Biochemist: How does a small helical binder get a grip on a site that mixes greasy methionine and leucine side chains with tyrosine rings and polar loop backbone? The target is a DinB family protein from a Chitinophagaceae bacterium.

Its sequence is: MIIMKNTHIKQYIHQLQQAYYGGNWLDEDMEKKLKKVNEQNAWIKPMGYVHSIAEVTSHLVVWRKELMERMKAAGPAKLTDESPDNWIPNEVLIKNGWVYLKKQLDDSQTELIAFLEQQDDAFLESIWSGNITYEWFVIGLVEHDIYHLGQIGLIYKMVIHDTITQYEPGKSEASKS

The starting minibinder, 63 residues long, is: MREEYARLSPEQRDLWSELMMKVIDAGGESDEAMERTIEEAEARIPDDPKLREIFEVFVEIIR

Predicted structure:
Amino acid sequence: MIIMKNTHIKQYIHQLQQAYYGGNWLDEDMEKKLKKVNEQNAWIKPMGYVHSIAEVTSHLVVWRKELMERMKAAGPAKLTDESPDNWIPNEVLIKNGWVYLKKQLDDSQTELIAFLEQQDDAFLESIWSGNITYEWFVIGLVEHDIYHLGQIGLIYKMVIHDTITQYEPGKSEASKS
Amino acid sequence: MREEYARLSPEQRDLWSELMMKVIDAGGESDEAMERTIEEAEARIPDDPKLREIFEVFVEIIR
């Protein structure tokens, strides 16, 4: 029996790619969810929600960078739930704009895939600290993408509702004229 | 609806923010978790027609 090498890391890479670019079984992926996001709507915190799509996007980027660095150097955590960089606010992010932020996310995806493609299943068994393996981080990155993909979808539904009521109050006037 | 948000008291805005966050977070986990969280949130809505209406519209949007 031939056992295919690196079955686990290849599966995780595939899941990350499906969550981002889509696949035969998934109707939802990051590229589809962000396709209609733009400079006008990326910054909206709809219905008083705590985050914009831009803030969630930045959150994905910083955690991808953090976990890649942990796996490369086995050093201490540099980002925690309480770090200011965990949730960089709209006021900071908007300075470079949505196109730049979206590019950071796309680049982080390319970097993450390229990094994992250089690794084997033995890499996944490495211990970062205590009982935490690199595999825990890689599984976490898959789960993190899927979770925030769902969140972005819900935020976008609310953004569309708010945008219609903000931008086109005259549409109700047009029914009159 | 935007105007309805603006008219909420600080206590109502805090409750609304908490309930909406819980529902959205549950939706990131699964549809089943979202539905359970909607039921729990609905039970916490006070007898306030405006807050109840905002919640009902929110639920309609996300379902």

Structural biologist: It has to cover the nonpolar surface while offering partners to any polar groups it takes away from water. Every structure and outcome here is computed rather than measured, with each effect judged from a predicted interface.

Biochemist: If the binder were built with valine in place of Ile61, would it beat the starting design?

Structural biologist: Probably not; they are predicted to be about even. The mutation removes one carbon from a side chain in helix 4, and neither design settles into a reliable position on the target. The start remains the running best.

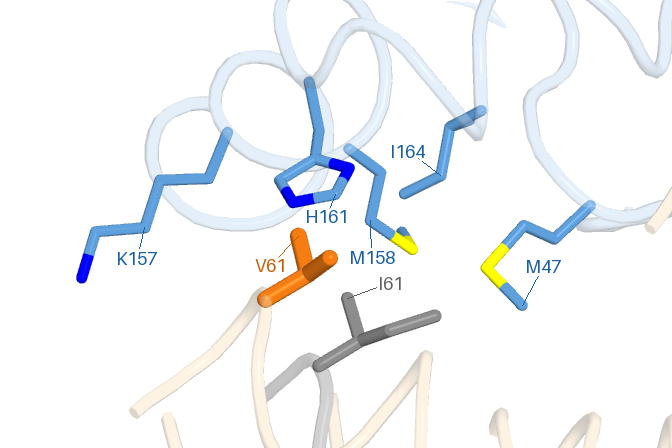
Valine (orange) in place of binder Ile61 (gray), with target Met47, Lys157, Met158, His161 and Ile164 in blue. Each close-up shows one of several predicted models, with close polar atoms joined by dashes; the discussion ignores those that don't recur across predictions.

Biochemist: Is binding preserved with proline in place of Asp25?

Structural biologist: No, predicted binding is reduced. Proline lacks a backbone amide hydrogen and may disturb helix 2, though neither design offers dependable contacts to compare.

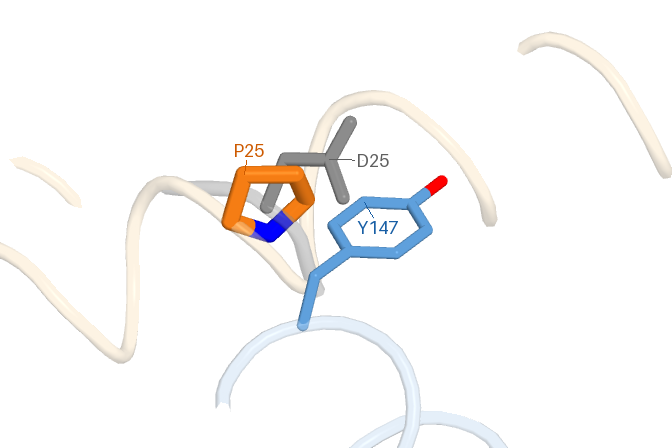
Proline in place of binder Asp25, with the designs superimposed beside target Tyr147.

Biochemist: How does tryptophan in place of Ile62 affect recognition of the target?

Structural biologist: Recognition is expected to suffer. This puts a bulky ring near the end of helix 4, but with no convincing placement before or after, the cause is unclear.

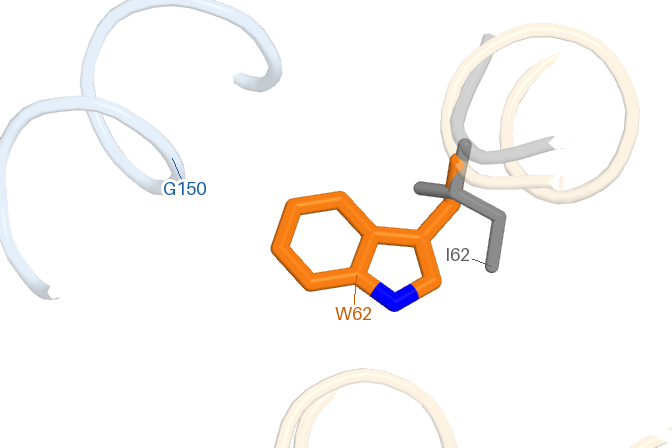
Tryptophan in place of binder Ile62, with the designs superimposed beside target Gly150.

Biochemist: Would a variant with histidine in place of Met21 outdo the running best?

Structural biologist: Most likely, yes, and by a large predicted margin. The binder now takes up a definite position. Its His21, in helix 2, rests against target Tyr49 and Val50 and hydrogen-bonds to the Val50 backbone. Histidine offers a flat ring with hydrogen-bonding nitrogens, which methionine lacks, and that plausibly anchors it to this loop. This becomes the running best.

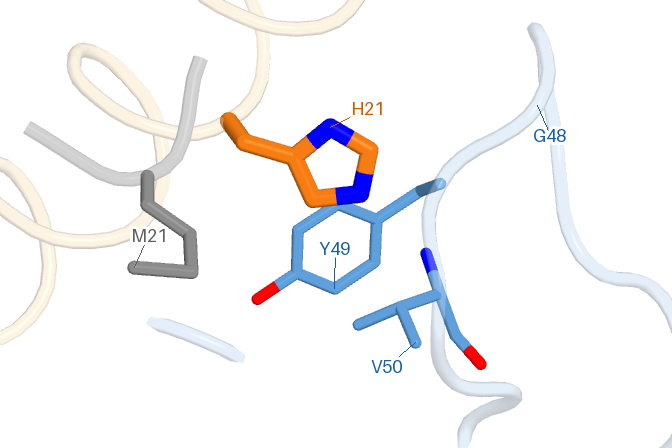
Histidine in place of binder Met21, with target Gly48, Tyr49 and Val50.

Biochemist: Does binding survive phenylalanine in place of Tyr5, isoleucine in place of Met20 and aspartate in place of Glu29?

Structural biologist: No, predicted binding falls steeply, and the placement becomes uncertain. In helix 2, Met20 had lain against target Gly48 and Tyr49, and Glu29 against target Tyr147, while Tyr5 in helix 1 had no consistent contact. Branching at 20 or shortening at 29 could spoil the fit, but the effects can't be separated.

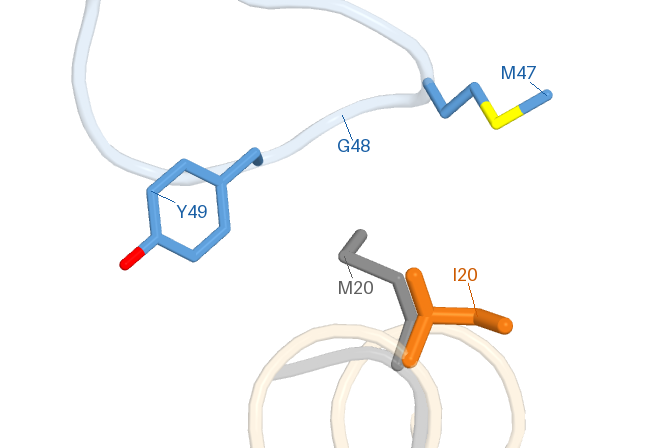
Isoleucine in place of binder Met20, with the designs superimposed beside target Met47, Gly48 and Tyr49.

Biochemist: What does leucine in place of Ile62 do to recognition?

Structural biologist: It suffers badly in the prediction, leaving no clear binding arrangement. Binder Ile62 hydrogen-bonds to target Lys157 through its backbone, which leucine also has, so that contact doesn't explain the loss.

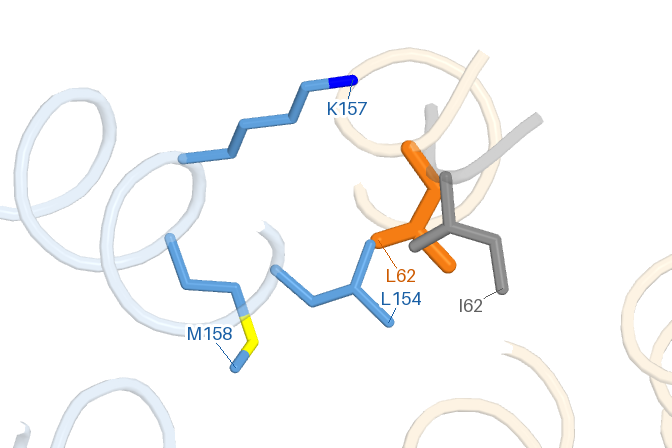
Leucine in place of binder Ile62, with target Leu154, Lys157 and Met158.

Biochemist: Would tyrosine in place of Ile62 beat the running best?

Structural biologist: Probably not; it is predicted to fall far short, with no trustworthy placement to support the bond to target Lys157. Since tryptophan and leucine also lose, isoleucine's particular shape may help seat helix 4.

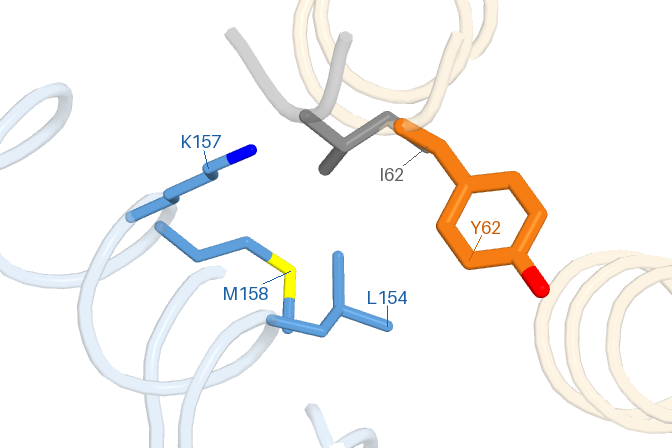
Tyrosine in place of binder Ile62, with target Leu154, Lys157 and Met158.

Biochemist: Is binding retained with tryptophan in place of Met20?

Structural biologist: No, modelled binding is greatly reduced, and the binder loses its defined position. Its flexible methionine fits against target Gly48 and Tyr49, where a rigid indole may be too large.

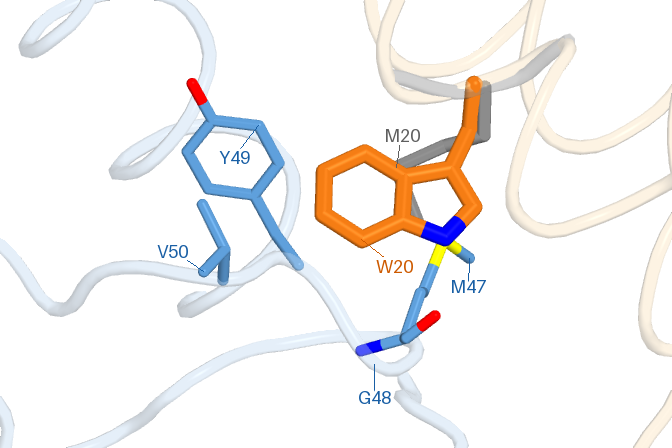
Tryptophan in place of binder Met20, with the designs superimposed beside target Met47, Gly48, Tyr49 and Val50.

Biochemist: Help me understand the effect of glutamine in place of Arg2.

Structural biologist: Predicted recognition suffers severely, and the docking becomes unreliable. Arg2, in helix 1, only grazes target Glu168 and Ser177. Losing its positive charge might matter, but such faint contacts hardly account for so large a drop.

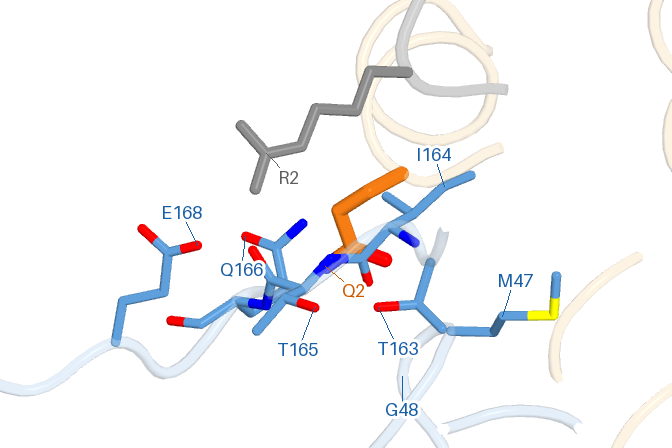
Glutamine in place of binder Arg2, with the designs superimposed beside target residues including Thr165, Gln166 and Glu168.

Biochemist: Would the binder do better with leucine in place of Glu29?

Structural biologist: Probably not; it is computed to bind far worse, with no settled position. Binder Glu29 lies against target Tyr147. Leucine has nonpolar surface to offer that ring, but perhaps this spot needs a longer chain with a polar tip.

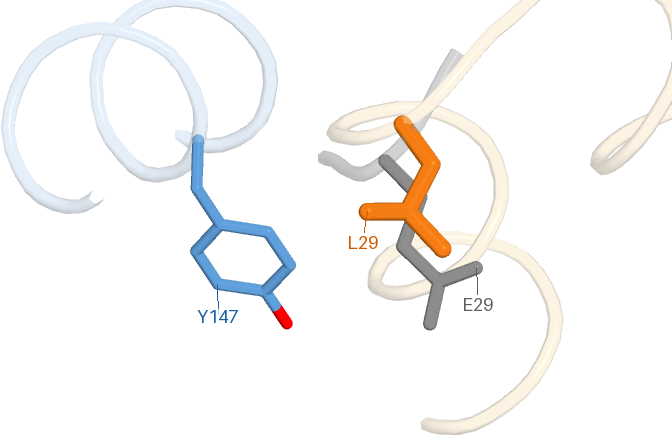
Leucine in place of binder Glu29, with target Tyr147.

Biochemist: Does binding hold up with arginine in place of Met34?

Structural biologist: No, it drops sharply in the prediction, and no credible complex emerges. Met34, in helix 3, makes a nonpolar contact with target Leu154, presumably a poor neighbour for a charged group.

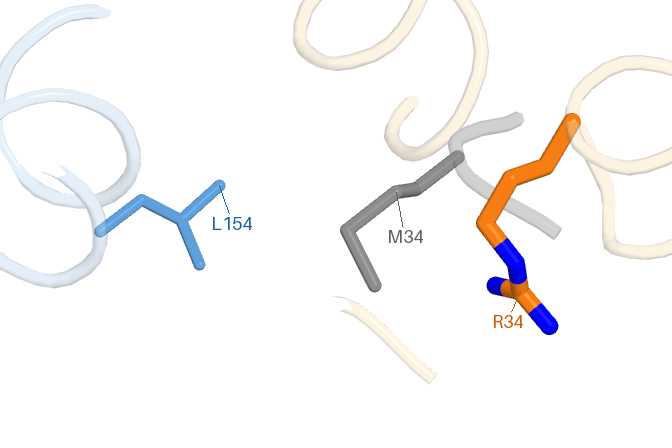
Arginine in place of binder Met34, with target Leu154.

Biochemist: How does recognition respond to alanine in place of Gly28?

Structural biologist: It is predicted to improve. Gly28, in helix 2, only brushes target Ile146, Tyr147, Gly150 and Gln151, whereas alanine nestles against Tyr147 and Gln151. The binder shifts, and its Met34 no longer lies against target Leu154. The added methyl probably fills a small gap and may also steady the helix. The running best now carries His21 and Ala28.

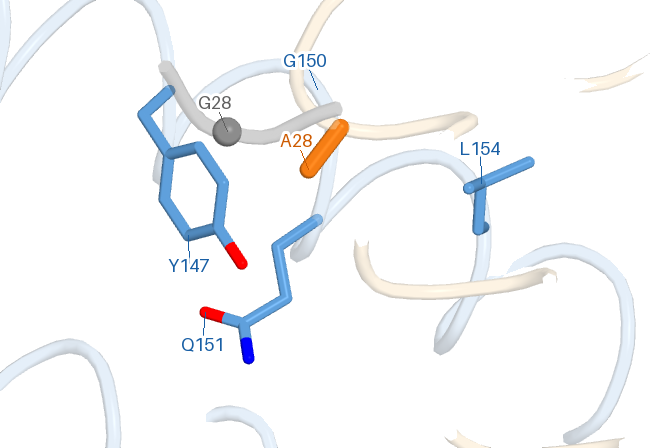
Alanine in place of binder Gly28, with target Tyr147, Gly150, Gln151 and Leu154.

Biochemist: Suppose a variant has serine in place of Arg2, leucine in place of Glu3 and phenylalanine in place of Ile24. Would it come out ahead?

Structural biologist: Probably not; predicted binding is far weaker and the placement doubtful. Beforehand, binder Arg2 just skims target Gln166, binder Glu3 has no stable contact, and Ile24 in helix 2 sits among target Tyr49, Leu154 and Met158. Phenylalanine could overcrowd that patch, though no variant isolates it.

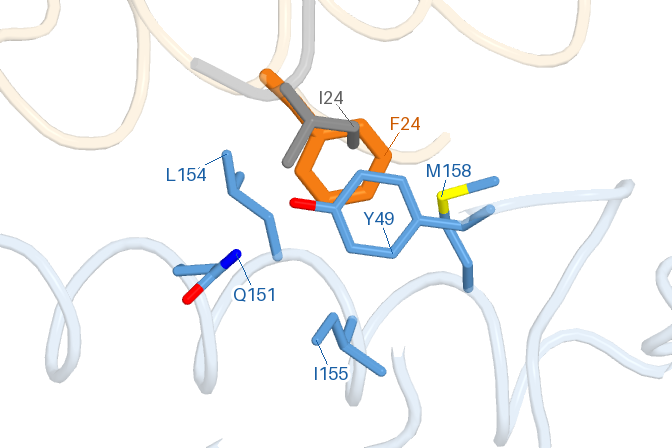
Phenylalanine in place of binder Ile24, with target Tyr49, Gln151, Leu154, Ile155 and Met158.

Biochemist: Is binding preserved with leucine in place of Met20, arginine in place of Glu29 and valine in place of Ile61?

Structural biologist: Preserved and improved, according to the prediction. Binder Leu20 keeps the contact with target Tyr49, and Arg29 the one with target Tyr147. Binder Val61 still meets target Lys157, Met158 and His161 but gives up Met47, while binder Arg2 now rests against target Gln166. Leucine suits helices, and arginine can lie along an aromatic ring, but no single mutation can take the credit. All three join the running best.

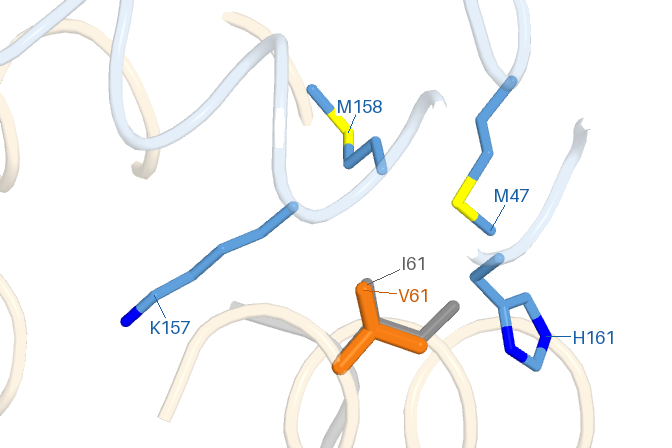
Valine in place of binder Ile61, with target Met47, Lys157, Met158 and His161.

Biochemist: What happens to recognition with asparagine in place of Asp25?

Structural biologist: It is expected to suffer greatly. Binder Asp25 hydrogen-bonds to target Tyr147, whereas asparagine makes only glancing contact with that residue and Tyr49. Binder Arg2 also loses its hold on target Gln166. As the two side chains are similar in size, the charged carboxylate is probably the better acceptor for the tyrosine hydroxyl.

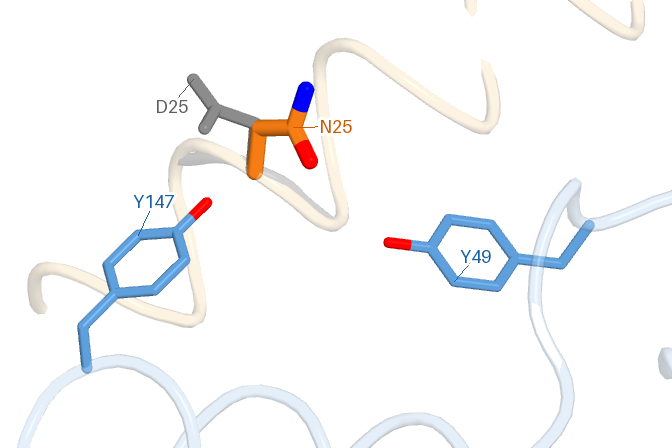
Asparagine in place of binder Asp25, with the designs superimposed beside target Tyr49 and Tyr147.

Biochemist: Would tyrosine in place of Trp16 improve on the running best?

Structural biologist: Probably not; it falls far behind in modelled binding. Trp16, in helix 2, both leans on target Met47 and hydrogen-bonds to its backbone. Tyrosine keeps only the bond. The binder shifts, and its His21 loses both the packing with target Tyr49 and Val50 and the backbone bond. The broader indole seems to keep the helix aligned with the loop.

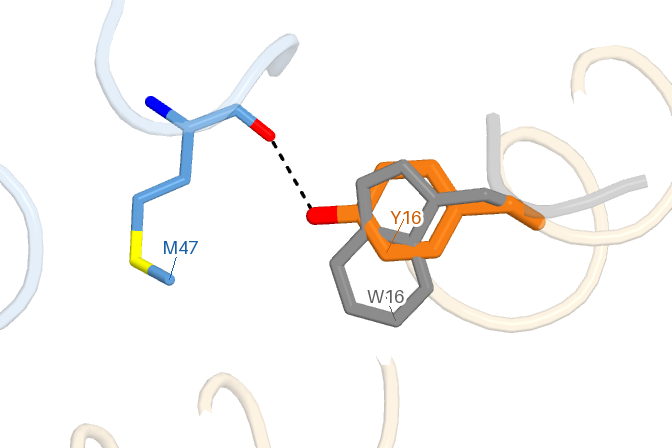
Tyrosine in place of binder Trp16, with target Met47.

Biochemist: Is binding maintained with asparagine in place of Arg2, valine in place of Asp25 and proline in place of Val57?

Structural biologist: No, it is predicted to be much reduced, with no dependable docking. The variant removes the side chains that touch target Gln166 and hydrogen-bond to target Tyr147. Binder Val57 has no regular target contact, but proline there could distort helix 4. Any of these might contribute.

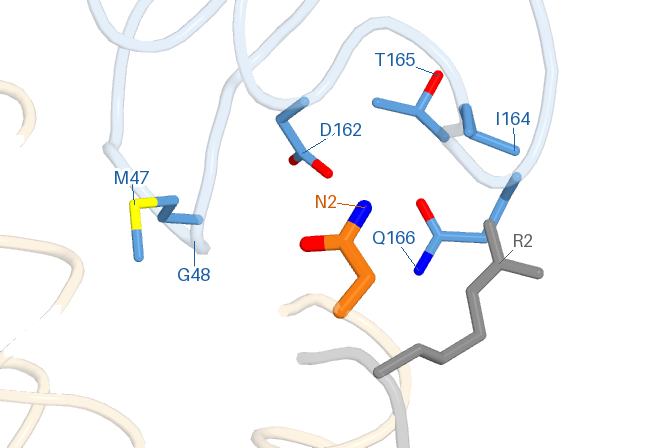
Asparagine in place of binder Arg2, with the designs superimposed beside target residues including Ile164, Thr165 and Gln166.

Biochemist: How is recognition affected by valine in place of Leu20?

Structural biologist: Computed recognition suffers heavily. Valine still touches target Tyr49, and binder Val61 gains contact with target Met47. However, binder His21 loses its bond to the target's Val50 backbone, and binder Arg2 its packing with target Gln166. A side chain that branches close to the backbone may seat helix 2 less well. Leucine stays.

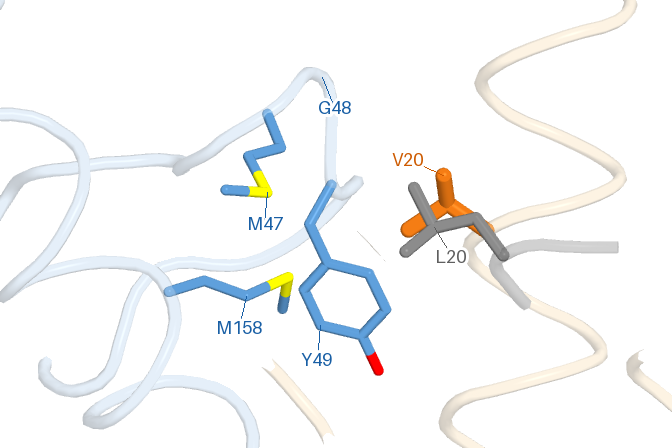
Valine in place of binder Leu20, with target Met47, Gly48, Tyr49 and Met158.

Biochemist: Which design is best overall?

Structural biologist: The one carrying Leu20, His21, Ala28, Arg29 and Val61. It is predicted to bind far better than the start, through a confidently modelled interface.

Its sequence is: MREEYARLSPEQRDLWSELLHKVIDAGARSDEAMERTIEEAEARIPDDPKLREIFEVFVEVIR

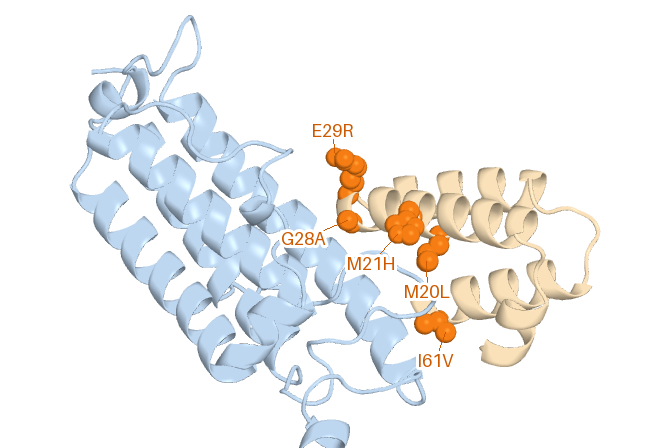
The whole final complex, with the target pale blue, the binder pale orange and side chains that differ from the start as orange spheres.

Biochemist: So what does this target want from a binder?

Structural biologist: The predictions favor an interface carried mainly by helix 2, bridging the target's loop and its helical surface. Facing the loop from Met47 to Val50, the binder's Trp16 and His21 each combine ring packing with a hydrogen bond to target backbone, and His21 brings the largest gain. Leucine or methionine suits position 20. Binder Ile24 supplies an aliphatic side chain for target Tyr49, Leu154 and Met158. Around target Tyr147, the preference is for a carboxylate at binder position 25, a methyl at 28 and apparently a long side chain with a charged tip at 29.

Helix 4 adds nonpolar support, with Phe58 against target Met47 and Met158, and Val61 against target Lys157, Met158 and His161. The predictions also favor keeping the binder's Ile62 and Arg2, more strongly than their contacts would suggest.

They count against tryptophan or valine at 20, a smaller ring at 16, a neutral amide or proline at 25, leucine at 29 and arginine at 34. Even conservative mutations can be costly here, and the favored designs keep close packing and hydrogen bonds together.